Nanobody variants against an ArnR1-like winged helix-turn-helix protein

Target, an ArnR1-like winged helix-turn-helix domain-containing protein: MTVTKKYRERIYIIKDIILTLSEYGQLNQTALFSFCGLNITKHKQILDNLEKNEMIQRIETVDGKRTITIFKVTHKGIDFCNEIIEPFEKLFPRSGRSNVENLE

Starting nanobody (VHH): QVQLQESGGGLVQPGGSLRLSCAASGFTFSIFFSGWVRQAPGEGREWVSAISGNSGRTYYADSVKGRFTIARDNVKNTLYLLMDSLKSDDTAVYYCARLLSARGLDPGDIIYWGQGTQVTVSS

Co-folded model of the target and the binder:
Amino acid sequence: MTVTKKYRERIYIIKDIILTLSEYGQLNQTALFSFCGLNITKHKQILDNLEKNEMIQRIETVDGKRTITIFKVTHKGIDFCNEIIEPFEKLFPRSGRSNVENLE
Amino acid sequence: QVQLQESGGGLVQPGGSLRLSCAASGFTFSIFFSGWVRQAPGEGREWVSAISGNSGRTYYADSVKGRFTIARDNVKNTLYLLMDSLKSDDTAVYYCARLLSARGLDPGDIIYWGQGTQVTVSS
Repeated sequence: MTVTKKYRERIYIIKDIILTLSEYGQLNQTALFSFCGLNITKHKQILDNLEKNEMIQRIETVDGKRTITIFKVTHKGIDFCNEIIEPFEKLFPRSGRSNVENLE
Repeated sequence: QVQLQESGGGLVQPGGSLRLSCAASGFTFSIFFSGWVRQAPGEGREWVSAISGNSGRTYYADSVKGRFTIARDNVKNTLYLLMDSLKSDDTAVYYCARLLSARGLDPGDIIYWGQGTQVTVSS
């Protein structure tokens, strides 16, 4: 039996992916996973779903050797963070432990 | 709904200074990438400066580096552009903007912008 997560950790993972891509402009998969603390086996589906819903963009290029995959943020992804995730976090703060981590 | 209101433009002599302000609602400068773009008469839009949301890292176009400073007040949710050593080439309408990211600051990276404030540098 796996431990069931009660909090919306996926929503924070999604926010981190989108805002990290915004910060750096574009990243390959290895860099994105490193910066966001992602596991390829566990979190690949999140990236696939984000791309499918146009929240991020996947660009594959060929430089004469191998295919290189680059991720970029989209307007829709930033809107999702601003219009959905941010209001959600105001109503349902990340921690159920009543911590003071909301300091500016 | 995102609303951006620019202010602080005006007529100034070469070498002069201005401070532009942008008040926002429906959008938090300390979370999302934002910045300033400008459009001179008969020209396309040119990015000027940007500030990242979480890191607060600042970026400047080469044409304004060393003369302009982007800043923000997170309590008031207000973005600023401090412009020094103004030249006639700086004459443009300046827009506060919500941006996709710092890299690739071309017209396609601008998500939303305000109505603009006119800056005119003339002797």

The site on the target is mostly helical, with Leu19, Ser22, Glu23 and Tyr24 on one stretch and His75, Ile78, Asp79, Cys81, Asn82 and Glu86 on another. Gly25, Val73 and Thr74 lie in loops, and Lys72 in a strand. The nanobody starts with CDR1 across both helical stretches, CDR2 at target Glu23, and CDR3 reaching from target Ser22 to Asp79.

Numbering is sequential along each chain and follows no antibody scheme. Each round makes changes to the incumbent, the best nanobody so far. All structures and outcomes here are computed predictions, unverified by measurement.

Round 1 combines Gly26Pro in CDR1 with Leu100Ile in CDR3, and the variant is predicted to bind far less tightly than the starting design. The original residues both make backbone hydrogen bonds, Gly26 to target Asn82 and Leu100 to target Ser22, and the leucine also rests on target Val73 and Thr74. No reliable pose emerges. Proline constrains the backbone and isoleucine branches close to it, so either could disturb those bonds.

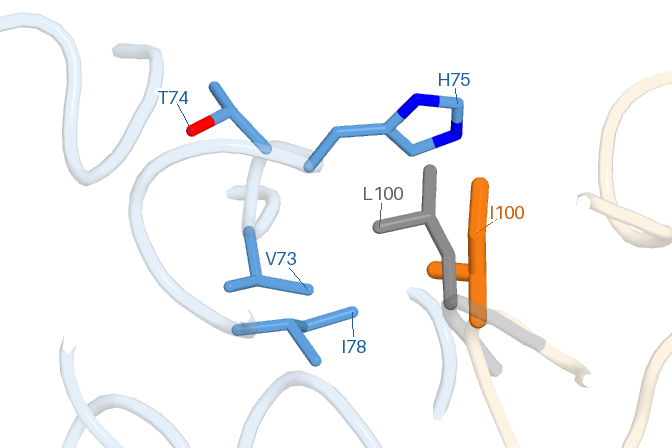
Leu100Ile, with the old side chain in gray, the new in orange, and target Val73, Thr74, His75 and Ile78 in blue. In every panel, a dashed line is a polar contact in that particular model; only those that persist from model to model count as bonds in the text.

Round 2 tries Leu100Tyr and Arg103Tyr in CDR3, and one would expect this variant to bind more weakly than the incumbent. Leu100 lies against target Val73 and Thr74, and Arg103 against target Gly25. Aromatic rings may be too bulky for these loops, although the variant's placement is too uncertain to show it.

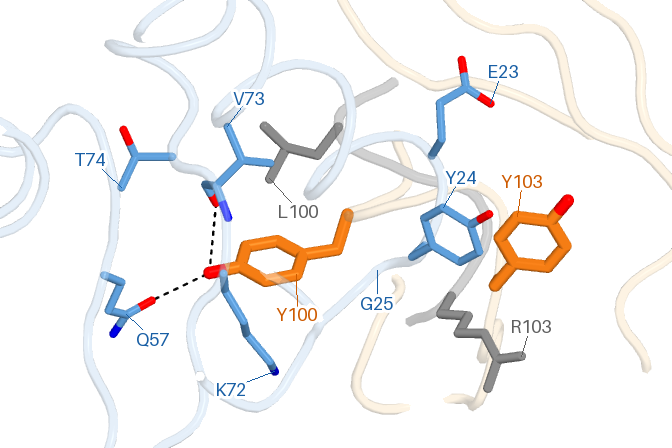
Leu100Tyr and Arg103Tyr near target Tyr24, Gly25, Val73 and Thr74.

In round 3, the predicted binding outcome for Phe32Asn with Phe33Met is a loss against the incumbent. In CDR1, Phe32 nestles among target Leu19, Ile78, Cys81, Asn82 and Glu86, while Phe33 leans on target Glu23. The new contacts are uncertain, but a small polar amide seems a poor substitute for a ring on that partly hydrophobic patch.

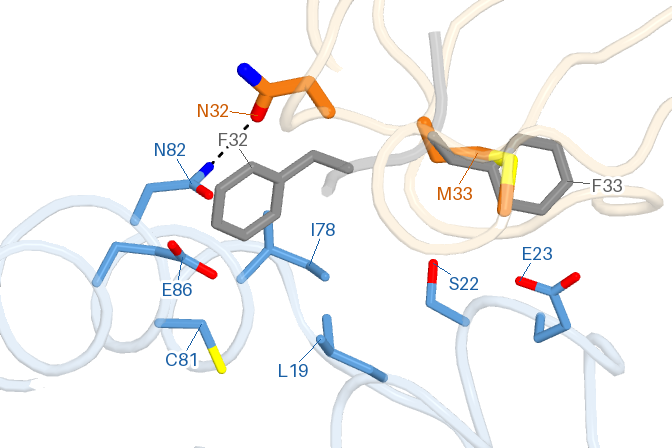
Phe32Asn and Phe33Met with target Leu19, Glu23, Ile78 and Asn82.

Round 4 brings Arg103Pro and Ile111Tyr to CDR3, which according to the model likely enhance binding. Position 103 gives up its contact with target Gly25. Ile111 touches target His75 and Ile78, whereas Tyr111 lies against His75 and Asp79 and hydrogen-bonds to the aspartate. That bond may help, as may a loop stiffened by proline, but the two cannot be separated. Both changes carry forward.

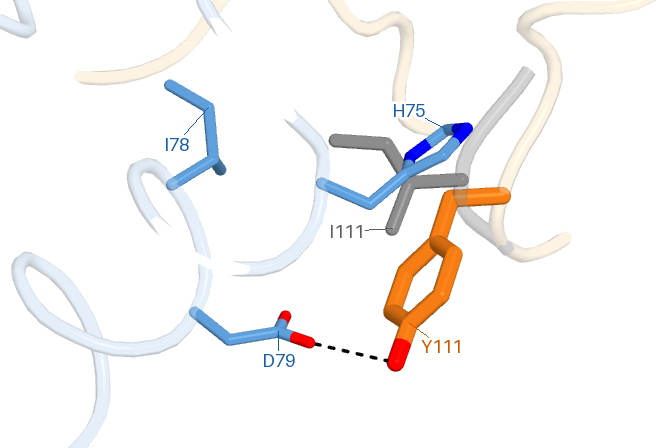
Ile111Tyr beside target His75, Ile78 and Asp79.

Round 5 pairs Ile31Glu in CDR1 with Asp109Gln in CDR3, a combination computed to be strongly detrimental to binding. Ile31 sits against target Glu86, and Asp109 only grazes target His75. The variant cannot be placed with confidence, though repulsion between the new glutamate and target Glu86 is a plausible cause.

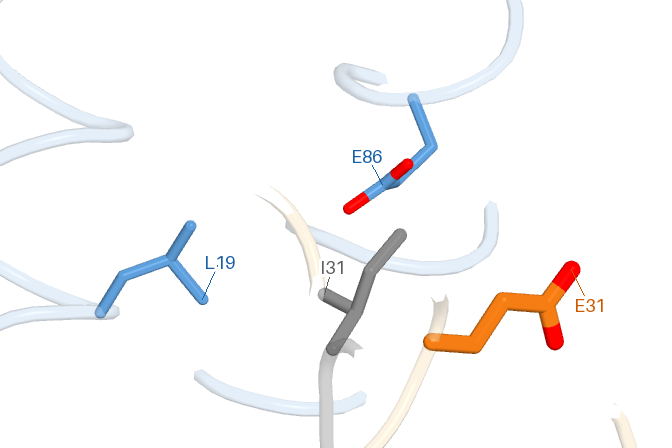
Ile31Glu beside target Leu19 and Glu86.

With Phe32Ile and Leu100Gly in round 6, the modelled complex is much less tight than the incumbent's. The changes remove the ring from the patch around target Leu19 and Ile78, and the leucine side chain from target Val73, Thr74 and His75. No dependable pose remains, probably because hydrophobic packing is lost.

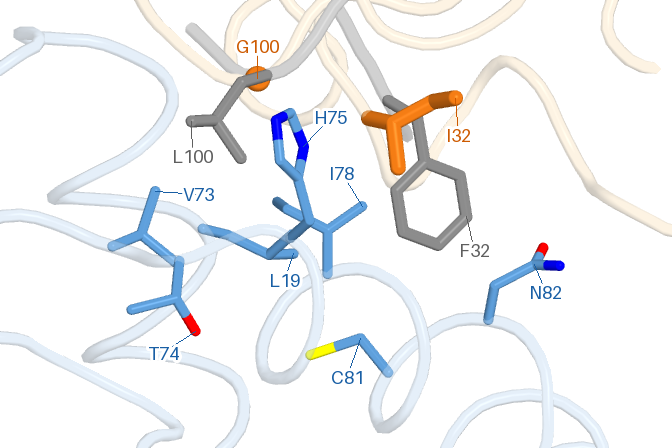
Phe32Ile and Leu100Gly with target Leu19, Val73, Thr74, His75 and Ile78.

Round 7 makes Arg57Tyr in CDR2 and Asp109Phe in CDR3, and one would expect far weaker binding than the incumbent's. Arg57, salt-bridged to target Glu23 at the start, only brushes it in this incumbent, and Asp109 is just as marginal at target His75. The variant has no trustworthy pose, and such light contacts do not explain so large a loss.

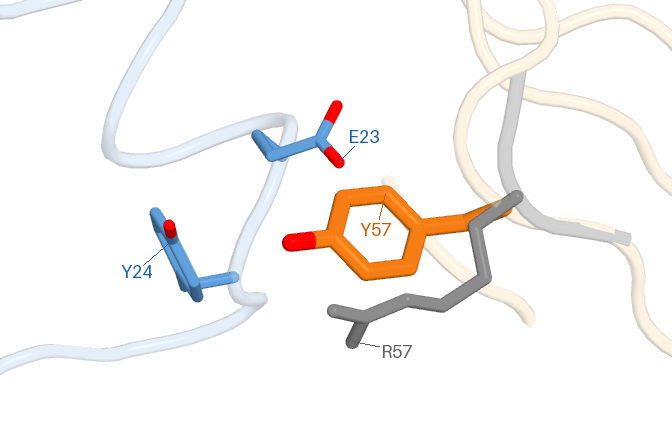
Arg57Tyr laid onto the earlier design's pose, near target Glu23 and Tyr24.

In round 8, the computed outcome for Ile31Val with Asn54Ser is a gain in binding over the incumbent. The smaller valine keeps the contact with target Glu86. In CDR2, Asn54 hardly reaches target Glu23, but Ser54 hydrogen-bonds to it. A hydroxyl suits a carboxylate and may account for the gain, though neither change is tested alone. Both join the incumbent.

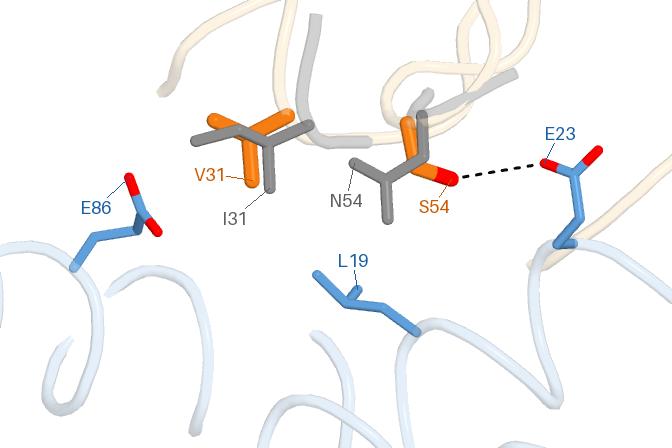
Ile31Val and Asn54Ser with target Leu19, Glu23 and Glu86.

Round 9 puts Val31Tyr and Phe33Tyr into CDR1, and the model suggests that they greatly diminish binding. Val31 touches target Glu86, and Phe33 now rests on target Ser22. Both replacements add bulk and a hydroxyl, which may crowd this face of the loop, but there is no firm pose to confirm that.

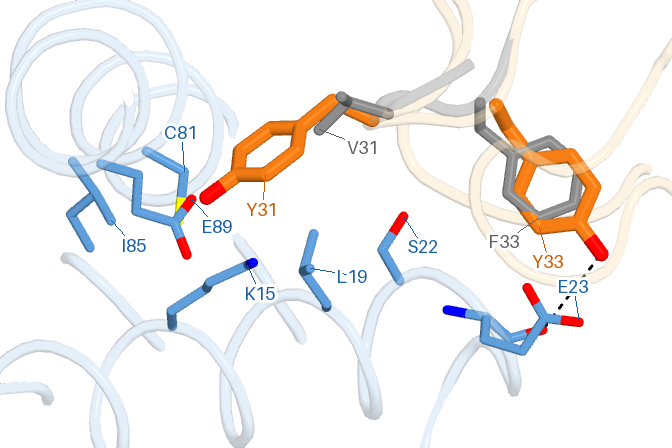
Val31Tyr and Phe33Tyr near target Leu19, Ser22, Glu23 and Ile85.

In round 10, Phe32Asn with Gly108Tyr is predicted to be highly detrimental to binding. Asn32 trades the ring's broad packing for a hydrogen bond to target Asn82. In CDR3, Gly108 has a backbone hydrogen bond to target His75, while Tyr108 finds no lasting contact. The nanobody shifts, its Tyr59 gaining a hydrogen bond to target Glu23 and its Gly26 losing the one to target Asn82. The new bonds apparently fail to compensate.

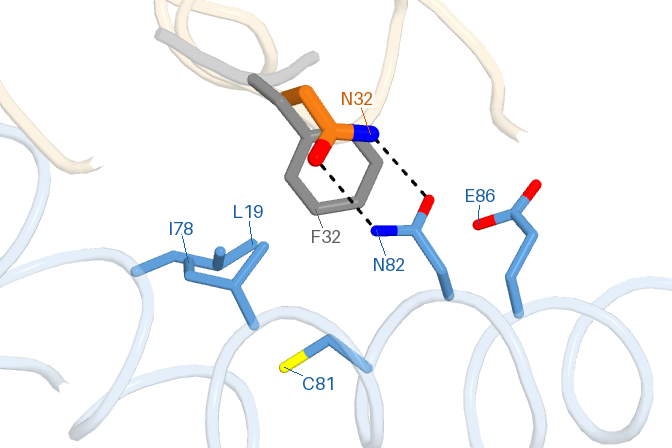
Phe32Asn among target Leu19, Ile78, Cys81, Asn82 and Glu86.

Round 11 tests Phe33Leu with Tyr112Asn, and the variant is modelled to bind about as tightly as the incumbent, which stays. Leu33 only skims target Ser22, where the phenylalanine packs, and CDR3 position 112 has no persistent target contact with either side chain. Neither ring appears essential.

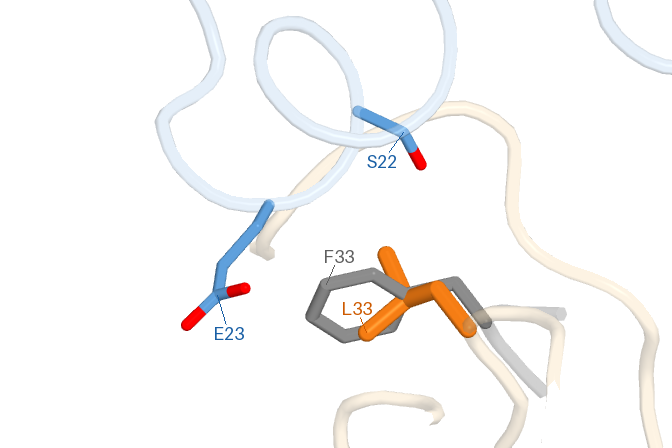
Phe33Leu beside target Ser22 and Glu23.

For Val31Tyr with Ser101Leu in round 12, one would expect much weaker binding than the incumbent's. Val31 meets target Glu86, and Ser101 in CDR3 meets target Ser22, while the variant's contacts are unresolved. Both variants carrying Tyr31 fare badly, which hints at limited room there, although the accompanying changes could also be responsible.

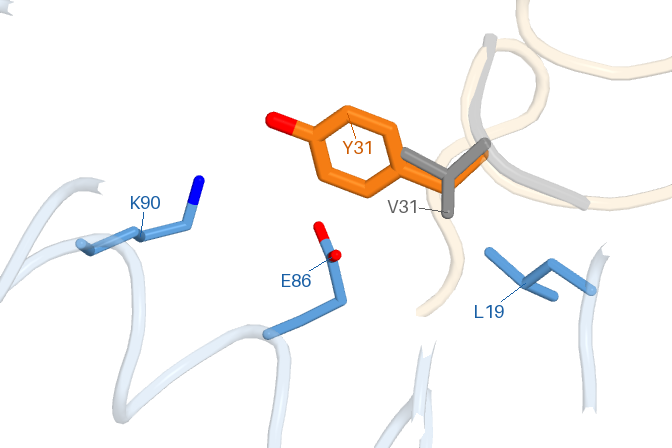
Val31Tyr laid onto the earlier design's pose, near target Leu19, Glu86 and Lys90.

Round 13 makes Phe32Asn alone, and the predicted outcome is a large loss of binding against the incumbent. A hydrogen bond to target Asn82 replaces packing across target Leu19, Ile78, Cys81, Asn82 and Glu86, and binder Gly26 loses its backbone bond. Binder Val31 picks up target Leu19 and binder Tyr111 hydrogen-bonds to target Asp79, but this falls short. The loss here belongs to position 32, most likely because asparagine cannot cover the nonpolar surface that the ring buries.

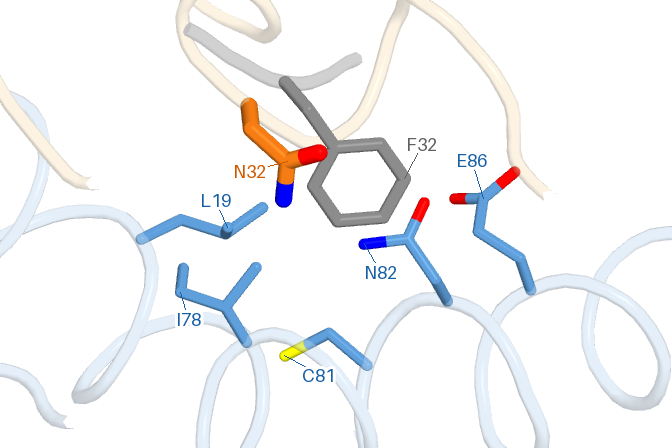
Phe32Asn with target Leu19, Ile78, Cys81, Asn82 and Glu86.

Round 14 introduces Leu100Val and Gly108His, which by the model's account likely have little effect on binding. Val100 preserves the backbone bond to target Ser22 and the packing against target Val73, Thr74 and His75, so a smaller, branched aliphatic residue seems acceptable. His108 lacks the glycine's backbone bond to target His75 and makes only glancing contact. Neither change is kept.

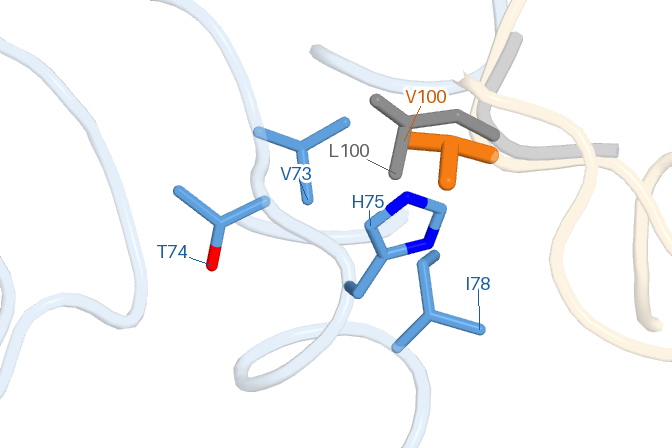
Leu100Val beside target Val73, Thr74, His75 and Ile78.

In round 15, Phe32His with Ser101Met is computed to be severely detrimental to binding. Histidine keeps a ring, but a smaller and more polar one that may poorly match target Leu19, Ile78 and Cys81. Methionine adds length where Ser101 already touches target Ser22. With no reliable pose, either explanation remains possible.

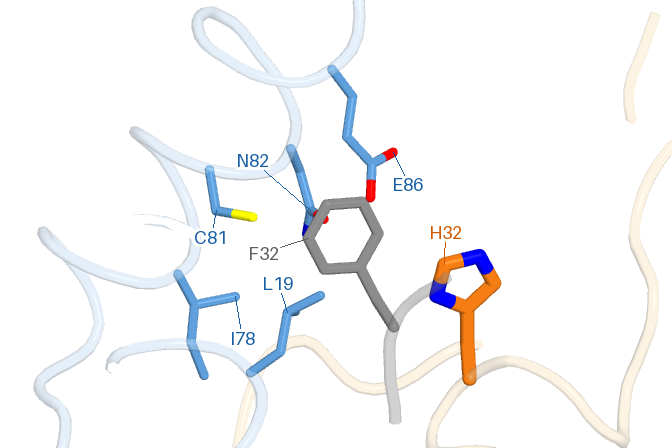
Phe32His among target Leu19, Ile78, Cys81, Asn82 and Glu86.

Round 16 combines Phe32Ile with Tyr111Ile, and the predicted complex is far looser than the incumbent's. The changes take away the rings lying on the patch around target Ile78 and on target His75, leaving the placement uncertain. As in round 6, hydrophobicity alone may be insufficient at position 32, though isoleucine is not tested there by itself.

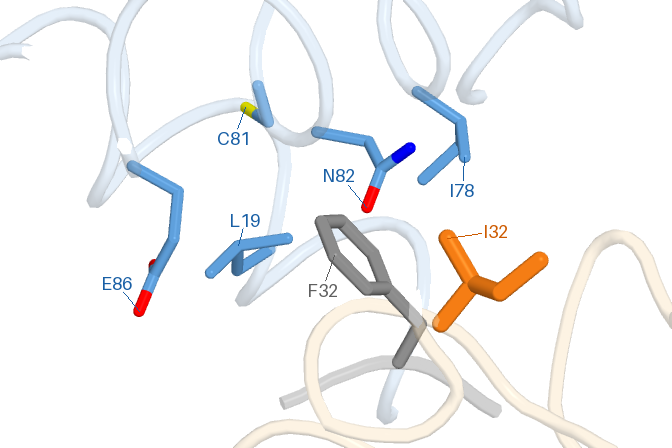
Phe32Ile among target Leu19, Ile78, Cys81, Asn82 and Glu86.

Round 17 makes Ala102Ile in CDR3, and one would expect the variant to bind more tightly than the incumbent. Alanine scarcely reaches target Ser22, whereas isoleucine settles against target Tyr24, whose ring offers a suitable surface for a larger nonpolar side chain. Binder Ser101 also gains hydrogen bonds to the backbone of target Ser22 and Gly25, suggesting a better seated loop. The change carries forward.

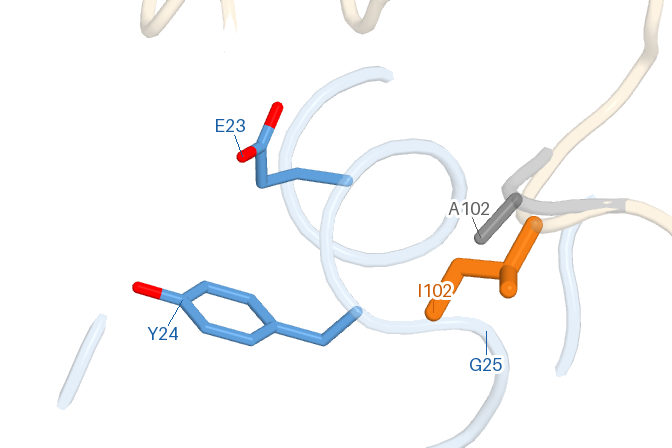
Ala102Ile beside target Glu23, Tyr24 and Gly25.

In round 18, Tyr111Glu is predicted to be roughly neutral for binding. Glutamate still lies against target His75 but brings a like charge near target Asp79, while binder Phe33 gains contact with target Glu23. These effects may offset each other, and position 111 does not seem to require a ring. The incumbent keeps its tyrosine.

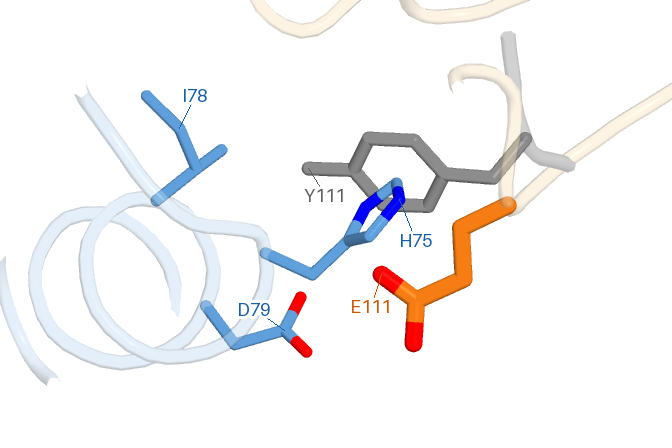
Tyr111Glu beside target His75, Ile78 and Asp79.

Round 19 tries Phe27Gln in CDR1, which the model indicates likely diminishes binding. Both side chains only graze target Asn82, so the contacts do not explain the loss. The phenylalanine may help support the shape of CDR1, and it is retained.

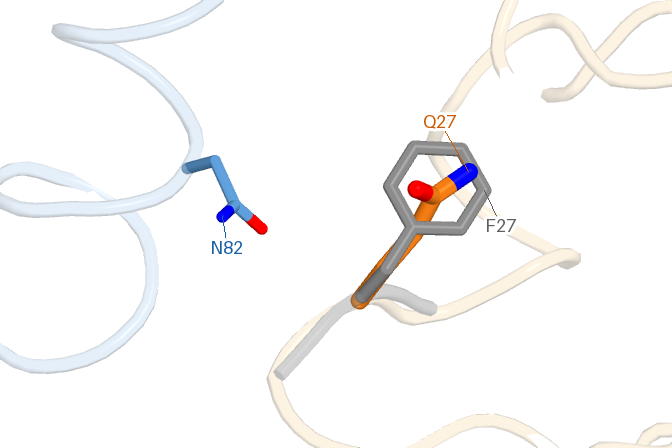
Phe27Gln near target Asn82.

The best design overall comes from round 17 and carries Ile31Val, Asn54Ser, Ala102Ile, Arg103Pro and Ile111Tyr. It is predicted to bind far better than the start, with a confidently modelled interface.

Its sequence: QVQLQESGGGLVQPGGSLRLSCAASGFTFSVFFSGWVRQAPGEGREWVSAISGSSGRTYYADSVKGRFTIARDNVKNTLYLLMDSLKSDDTAVYYCARLLSIPGLDPGDIYYWGQGTQVTVSS

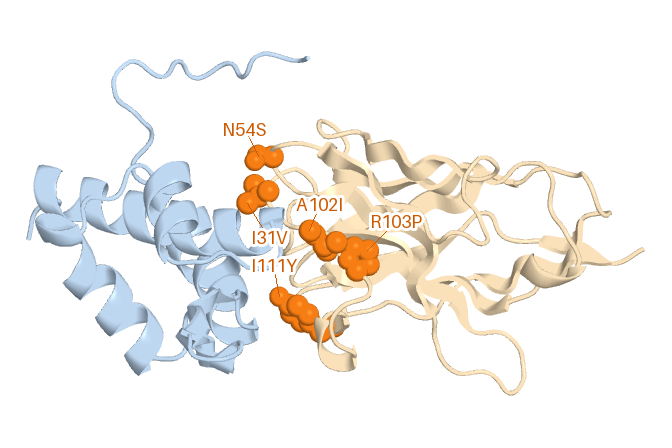
The whole final complex, with the target in pale blue, the binder in pale orange, and side chains that differ from the start as orange spheres.

The predictions favor, most clearly, phenylalanine at binder position 32, covering the patch around target Leu19, Ile78 and Cys81. Nearby they favor a compact nonpolar residue such as Val31 against target Glu86, Gly26 with its backbone bond to target Asn82, and Phe27 despite its slight contact. In CDR2, small hydroxyl side chains suit target Glu23. Ser52 and Ser55 hydrogen-bond to it in the final complex, although the Ser54 bond of round 8 is no longer evident.

In CDR3, the favored arrangement has leucine or valine at 100 against target Thr74 and His75, Ser101 bonding to the target backbone, and isoleucine at 102 on target Tyr24. Tyr111, which arrives together with Pro103, rests on target His75, and glutamate does about as well there. Binder Arg98 and Asp106 form modelled salt bridges with target Asp79 and Lys72 respectively, though neither is varied.

The predictions disfavor asparagine at binder position 32 and glutamine at 27. On the weaker evidence of paired changes, they also disfavor isoleucine or histidine at 32, glutamate or tyrosine at 31, proline at 26, glycine or tyrosine at 100, long side chains at 101, and replacing Arg57 or Asp109.